Q: What is the target, and where is the site?

A: It is the ribosome maturation factor RimP from Treponema, possibly just one domain of it. The site spans a helical face, a neighbouring strand and nearby loops. All structures and outcomes here are computed predictions, not laboratory measurements.

Q: The target sequence is: MEFIQKKDIPYFSECEPLVEGLGFKLVDLNVLHKKDVWQVKAVIKSEKGVGIKDCTSVHRTLQPRIEALIGSQDVTMEVSSPGINRLVKRAVEFYAFVGEEAQIWDNSITDWRHGIIKEVNSEGLVLNSDNQDIQIPYQDIKKARCNL

The starting design, a 69-residue minibinder, is: DPDDVVEVEVEAERDGKRVTIAFIITRYDKDGNEVDKQDILSLYAADGDKMTDEDIAAIARQKVADFLQ

Structure prediction before any mutation:
């Protein structure tokens, strides 16, 4: 799992309000420059679920903003729903799953923890498991599954 | 579950050098209930006019493989 601070993700703070204005949460925004093309992948969620029309609406809103921020029209862009039992790819994703169940492989115990994400911050997350709040720093999280 | 059925719907729209592809991937259990779904909208910018139907089919197969992980 990749550890990147939410504040350090390129263009996340610029795009998040646009996604939220359409009624969705921005789970992650990944911006890569490969082979002279910009590759942008946005994952969005909502409590009602995300369909292709929702992805289209978000894509239509984000594309011109991303092109302006990057300064290029050579942008391949993908907007998707997260999927069920999602294997978390980047730590920023946890912010979108506060209040929801998660499974965390915790290296400090060499085992899975199961609970509800209570809080996420720059150092890790708080998992409520069996009415106990457990602080798990990012360096102890080997892998995690959300959207259970 | 080995009895589950996976359906993929692919719809492409071309606009000059750009192609926009919608992928709708749905998994059903043996009783026909939807148990997982992923919707993906992808835009391919500079070389979309060079993508063949076979290129799109290959991308769809990769999306399905990733969905089933």
């Amino acid at each position: 799992m990749e550890f990147i601070q939410k504040k350090d993700i390129p263009y996340f703070s610029e795009c998040e309000p646009l996604v939220e204005g359409l009624g969705f949460k921005l789970v992650d925004l990944n911006v890569l420059h490969k082979k002279d093309v910009w590759q942008v992948k946005a994952v969005i969620k909502s409590e009602k679920g995300v369909g292709i029309k929702d992805c289209t609406s978000v894509h239509r809103t984000l594309q011109p903003r991303i092109e302006a921020l990057i300064g290029s029209q050579d942008v391949t862009m993908e907007v998707s729903s997260p999927g069920i039992n999602r294997l978390v790819k980047r730590a920023v994703e946890f912010y979108a799953f506060v209040g929801e169940e998660a499974q965390i492989w915790d290296n400090s115990i060499t085992d899975w923890r199961h609970g509800i994400i209570k809080e996420v911050n720059s150092e890790g997350l708080v998992l409520n498991s069996d009415n106990q709040d457990i602080q798990i720093p990012y360096q102890d999280i080997k892998k995690a599954r959300c959207n259970l | 579950d080995p009895d589950d059925v996976v359906e993929v719907e692919v719809e492409a729209e071309r606009d000059g050098k750009r192609v926009t592809i919608a992928f709708i991937i749905t998994r059903y259990d043996k009783d026909g209930n939807e148990v997982d779904k992923q919707d993906i909208l992808s835009l391919y910018a500079a070389d979309g006019d060079k993508m063949t139907d076979e290129d799109i089919a290959a991308i769809a197969r990769q999306k399905v493989a990733d969905f089933l992980q």

How do they fit together?

A: The binder's third strand pairs with the target's strand through backbone hydrogen bonds to M77, V79 and S81. Some of its side chains face the target's helical residues I52, C55, T56, H59 and Q63, while others lie over T76, E78 and S80. Each round is compared with the parent, the best design so far.

Q: The first round is D39G. What does the binder's aspartate touch, and how does glycine fare?

A: D39, in the third strand, rests against the target's G51 and I52, and its backbone bonds to S81. The mutation is predicted to be deleterious, so the parent stays. Glycine keeps the S81 bonds and adds a backbone bond to the target's V50, but the G51 and I52 packing goes, and binder L41 also loses I52. Lost packing and a floppier strand probably outweigh the gain.

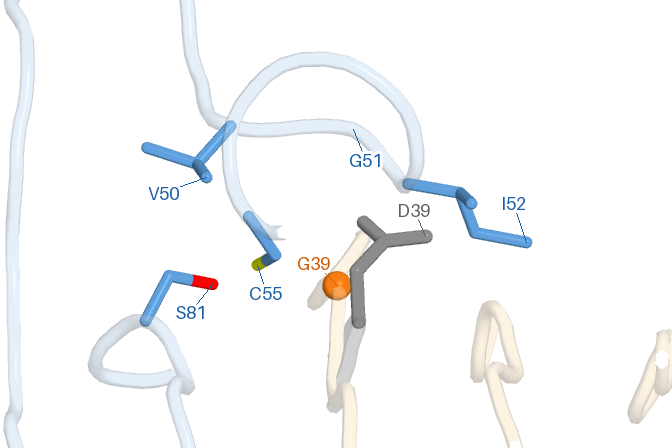
D39G near target V50, G51, I52 and S81, with the old side chain gray, the new one orange and target residues blue. Here and below, any dashes link polar atoms that lie close in one sampled model; a bond that most other predictions lack is treated as absent in the text.

Q: What about S42A, further along that strand?

A: The binder's S42 hydrogen-bonds to the target's E78. With alanine the modelled interface improves, and this becomes the parent. The methyl group sits against E78 instead. An exposed hydrogen bond competes with water, so it may have been worth little, and binder K63 already offers E78 a salt bridge.

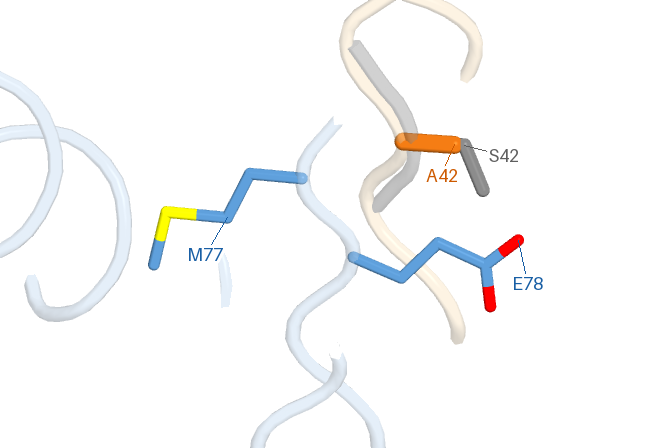
S42A beside target M77 and E78.

Q: How does R18Y do?

A: R18, in the binder's second strand, forms a salt bridge with the target's E67. The variant comes out far behind in the prediction. Tyrosine finds no lasting contact, and binder I24 and L43 lose touch with the target's I52 and Q63, respectively. The charge pair seems to help seat the whole binder.

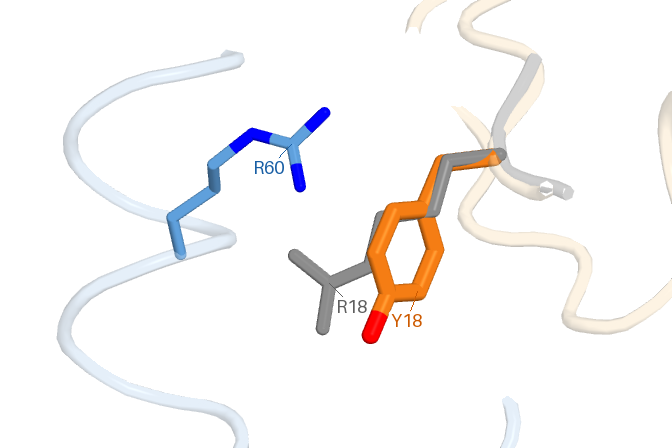
R18Y near target R60, with the old binder laid onto the new pose.

Q: And Y44L?

A: The binder's Y44, in the third strand, lies against the target's T76. Leucine is predicted to be strongly deleterious. No reliable placement of the binder emerges, so there are no new contacts to interpret. Perhaps the broad ring covers the target's strand in a way leucine cannot.

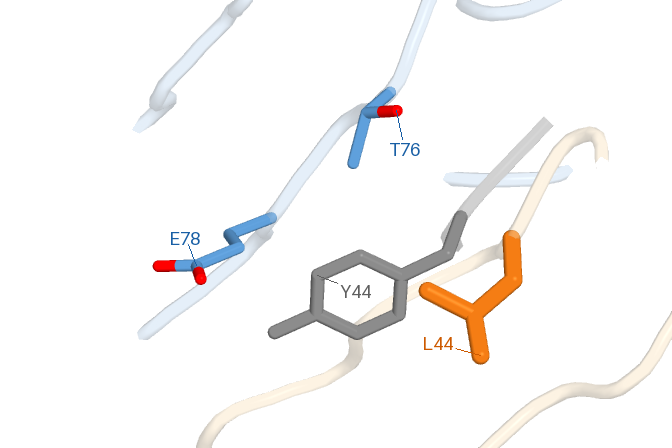
Y44L with target T76 and E78.

Q: What happens with I24F?

A: In the parent, I24 reaches from the binder's second strand to the target's I52. The modelled interface deteriorates sharply. Phenylalanine still touches I52, but binder D39 loses its bonds to S81, and binder K63 ends up near the like-charged K41 of the target. The larger ring may push the strand pairing out of alignment.

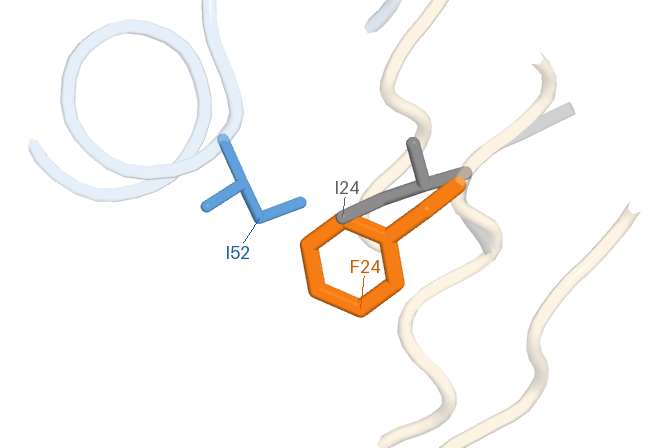
I24F next to target I52.

Q: What does L41S do?

A: The binder's L41 nestles among the target's I52, C55, T56 and H59, with its backbone paired to V79. This variant is predicted to bind much worse, and the parent is unchanged. Serine keeps C55 and the V79 pairing and hydrogen-bonds to H59, but loses I52 and T56. New polar bonds apparently cannot make up for leaving this space underfilled.

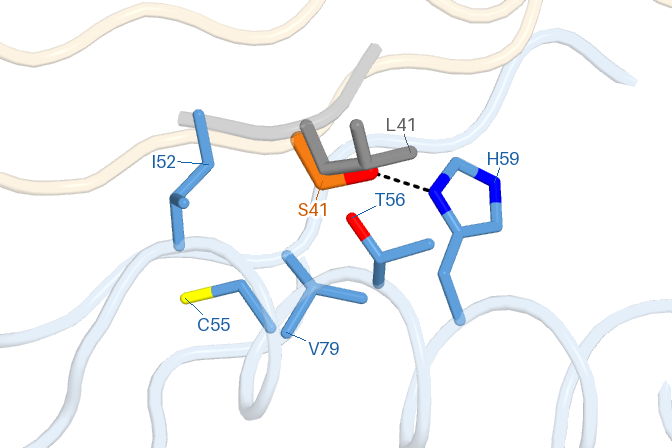
L41S among target I52, C55, T56, H59 and V79.

Q: And L41Y, at the same position?

A: It replaces the same leucine, set against the target's I52, C55, T56 and H59. Tyrosine comes out far ahead in the prediction and joins S42A in the parent. It gives up I52 but keeps the other side-chain contacts and the V79 pairing, while binder A45 gains a backbone bond to the target's V75. The ring probably fills the space along the helix better, letting the strands pair over a longer stretch.

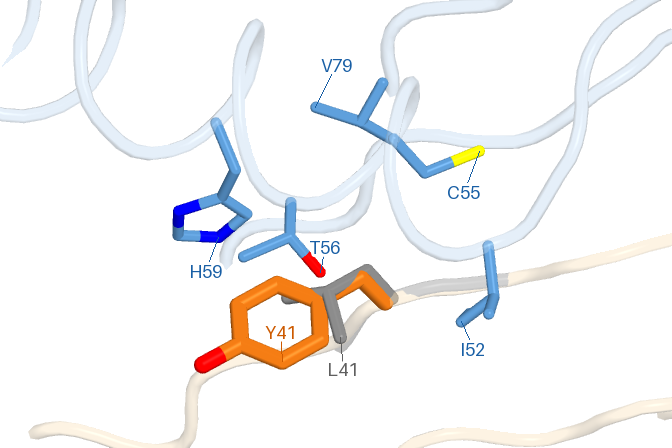
L41Y among target I52, C55, T56, H59 and V79.

Q: How about V35L?

A: V35, in the binder's third strand, only grazes the target's I84. The mutation is predicted to be neutral and is not kept. Leucine makes equally little contact, so the position is probably too peripheral for this swap to matter.

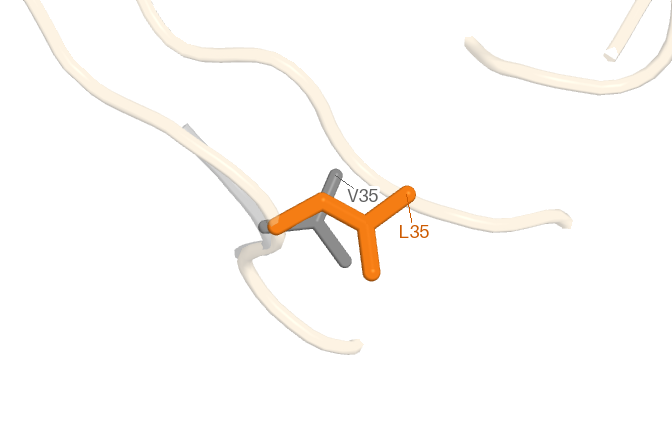
V35L, with no target residue close enough to be drawn.

Q: What comes of Y41R?

A: The parent's Y41 lies against the target's C55, T56 and H59. Arginine is markedly inferior by the score, and the prediction no longer settles on a trustworthy complex. Taken with serine, leucine and tyrosine, this suggests that the spot needs uncharged bulk, since a charge would be costly to bury.

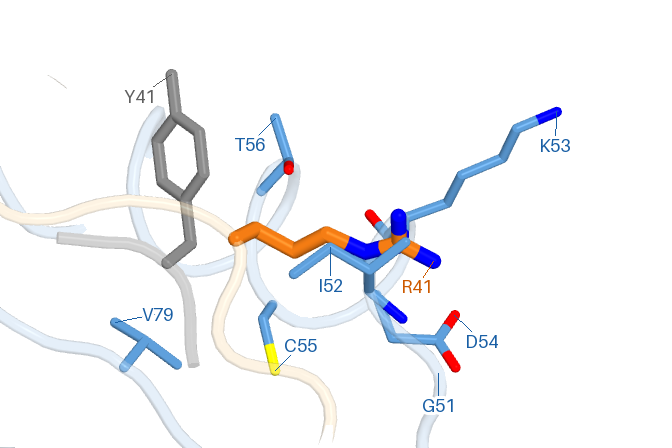
Y41R near target I52, C55, T56 and V79, with the variant laid onto the earlier design's pose.

Q: Back at position 39, what about D39A?

A: The binder's aspartate still touches the target's G51 and I52 and bonds through its backbone to S81. Alanine is predicted to be beneficial and is carried forward. It preserves all those contacts, and binder A46 now reaches the target's V37. It likely supplies the packing that glycine lacks without holding a charge against a nonpolar patch.

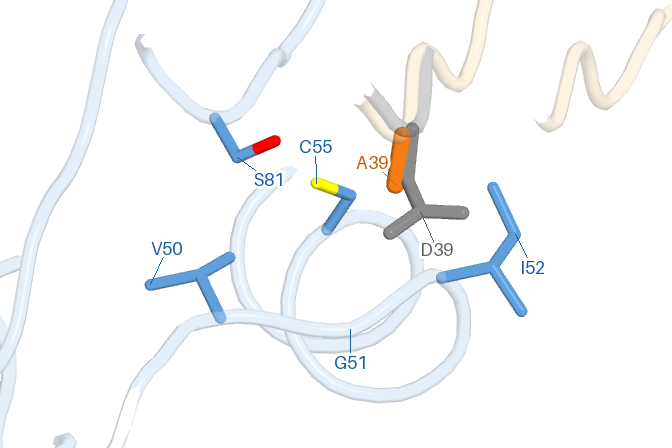
D39A near target G51, I52, C55 and S81.

Q: How does A42W fare?

A: The binder's A42 sits against the target's E78. With tryptophan the modelled interface deteriorates greatly, and no dependable pose is found. Serine and alanine both fit here, so the likeliest explanation is a lack of room for so large a ring.

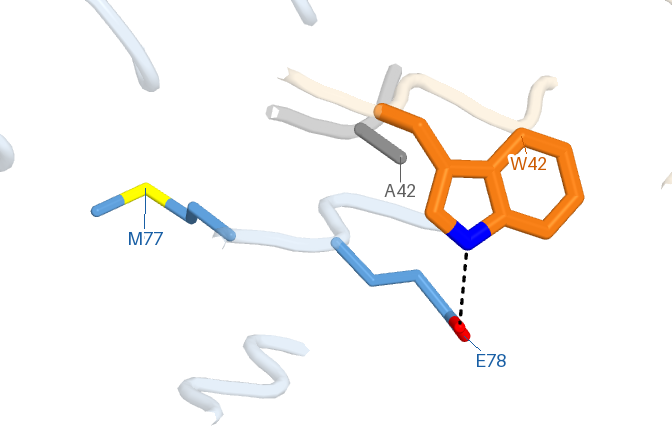
A42W beside target M77 and E78.

Q: What about Q38D?

A: Q38, in the binder's third strand, hydrogen-bonds to the backbone of the target's S81. The variant is predicted to bind far worse. Aspartate merely brushes S81, P82 and G83. Binder D36 also loses its packing against the target's I84, and binder A39 loses G51 and I52. A shorter side chain that cannot donate a hydrogen bond probably lets this end of the strand loosen.

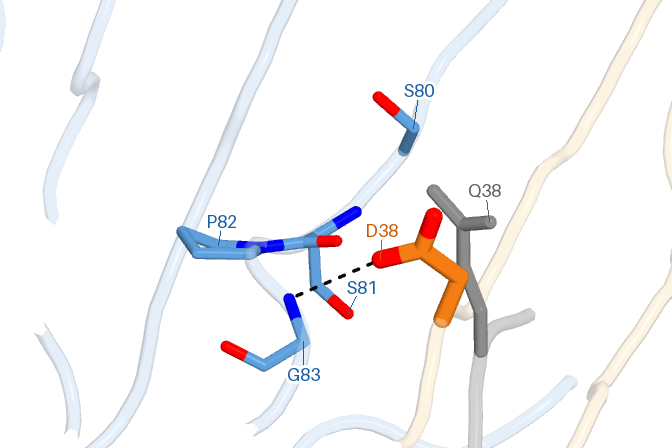
Q38D near target S80, S81, P82 and G83.

Q: And I40Y?

A: The binder's I40 lies across E78 and S80 on the target's strand. Tyrosine falls far behind in the prediction, leaving the binder's position uncertain. Either its bulk or its hydroxyl group could be responsible, and this round alone cannot separate them.

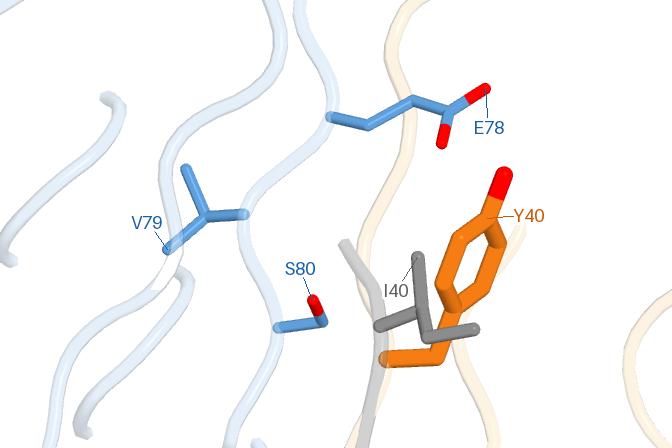
I40Y over target E78, V79 and S80.

Q: What does I40F show?

A: It replaces the same isoleucine over the target's E78 and S80, and it too is predicted to be strongly deleterious. Phenylalanine keeps both contacts, though the backbone of binder Q69 loses a hydrogen bond to the target's R145. The contacts hardly explain so large a drop. Since both rings do badly, the compact, strand-favoring shape of isoleucine may be what counts.

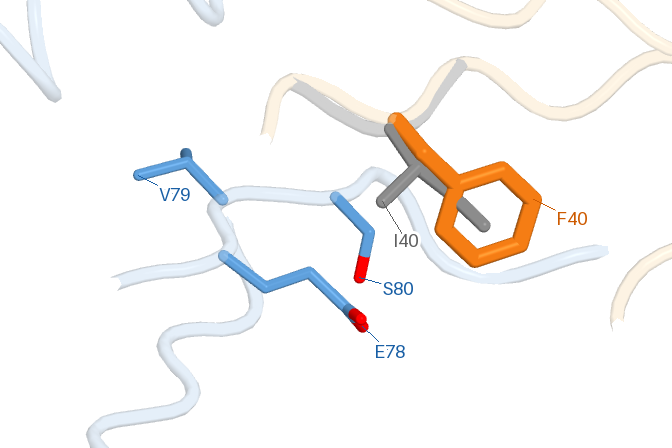
I40F over target E78, V79 and S80.

Q: How does A39S compare with the parent?

A: The binder's A39 touches the target's G51 and I52, with backbone bonds to S81. Serine is about level by the score, so alanine stays. It keeps I52 and S81 and trades the G51 contact for a hydrogen bond to the I52 backbone. The position seems to suit a small, uncharged side chain, polar or not.

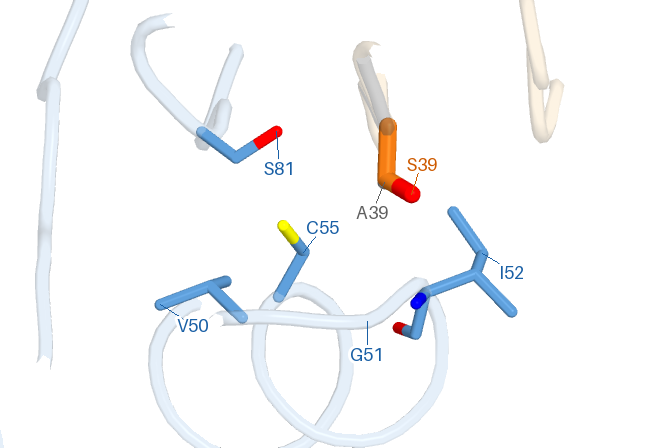
A39S near target G51, I52, C55 and S81.

Q: What happens with L43Y?

A: The binder's L43 leans on the target's H59 and Q63, and its backbone pairs with M77. Tyrosine is predicted to bind worse. It retains those contacts, but binder A42 loses the target's E78, and binder A45 loses both its packing and its backbone bond with V75. The extra bulk may lift this end of the strand away.

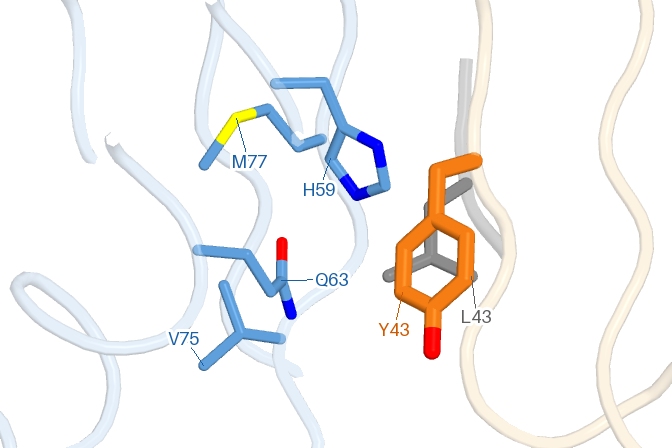
L43Y among target H59, Q63, V75 and M77.

Q: And A46R?

A: A46, in the binder's loop after the third strand, touches the target's V37 and D74. The mutation is predicted to be neutral, and the parent stands. Arginine keeps V37 and bonds to the backbone of the target's D36. Binder R18 gains a bond to the Q73 backbone, and binder A45 trades its backbone bond with V75 for contacts with D74 and T76, while binder L43 loses Q63. Gains and losses appear to cancel.

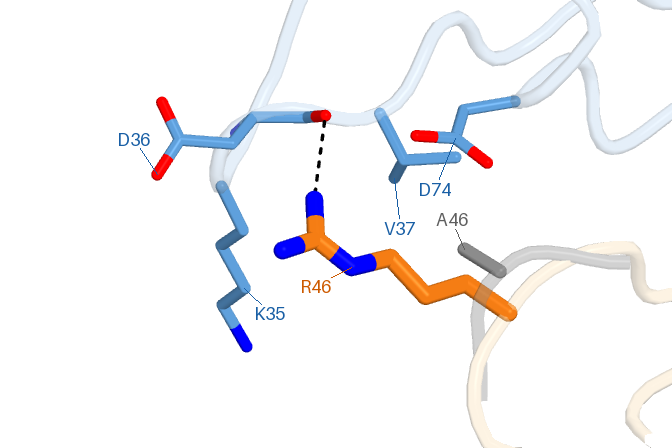
A46R near target K35, D36, V37 and D74.

Q: What about R18D?

A: The binder's R18 still forms its salt bridge with the target's E67. Aspartate is far inferior by the score, and no credible bound arrangement remains. It would point a negative charge toward a glutamate. Since neutral tyrosine also does badly, losing the long, positive side chain is probably damaging in itself.

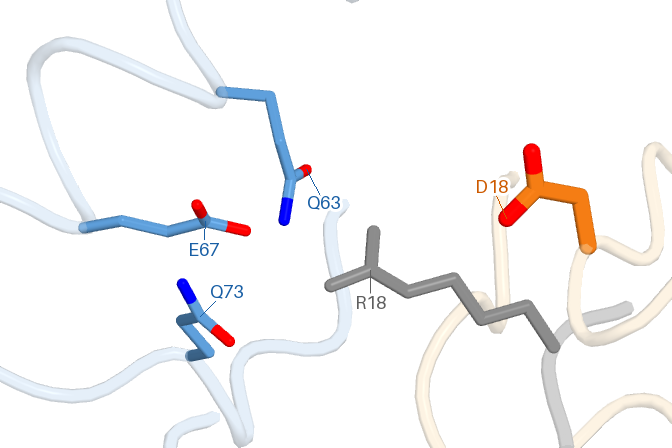
R18D near target Q63, E67 and Q73.

Q: Which design is best overall?

A: The one carrying S42A, L41Y and D39A. It is predicted to bind far better than the start, with a confidently modelled interface, and L41Y gives the largest step.

Its sequence is: DPDDVVEVEVEAERDGKRVTIAFIITRYDKDGNEVDKQAIYALYAADGDKMTDEDIAAIARQKVADFLQ

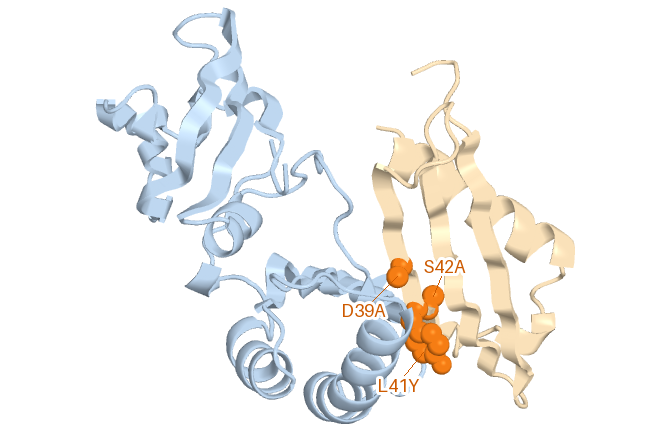
The whole final complex, with the target pale blue, the binder pale orange and side chains that differ from the start as orange spheres.

Q: So what does this target want from a binder?

A: The predictions favor a strand paired with the target's backbone from V75 to S81, with side chains sized to keep that pairing intact. Binder position 41 is the place for uncharged bulk, with tyrosine the best of those tried against the target's C55, T56 and H59. Positions 39 and 42 favor small side chains: alanine or serine at 39, and alanine at 42.

Around these, the predictions favor keeping the binder's aliphatic I24, I40 and L43, its aromatic Y44 over the target's T76, its Q38 bonded to the S81 backbone, and its positive R18 opposite E67. Binder positions 35 and 46 tolerate the swaps tried.

They disfavor aromatic rings at binder positions 18, 24, 40, 42 and 43, aspartate at 18, 38 or 39, glycine at 39, leucine at 44, and serine or arginine at 41. An added hydrogen bond is a poor bargain in these models when it costs packing.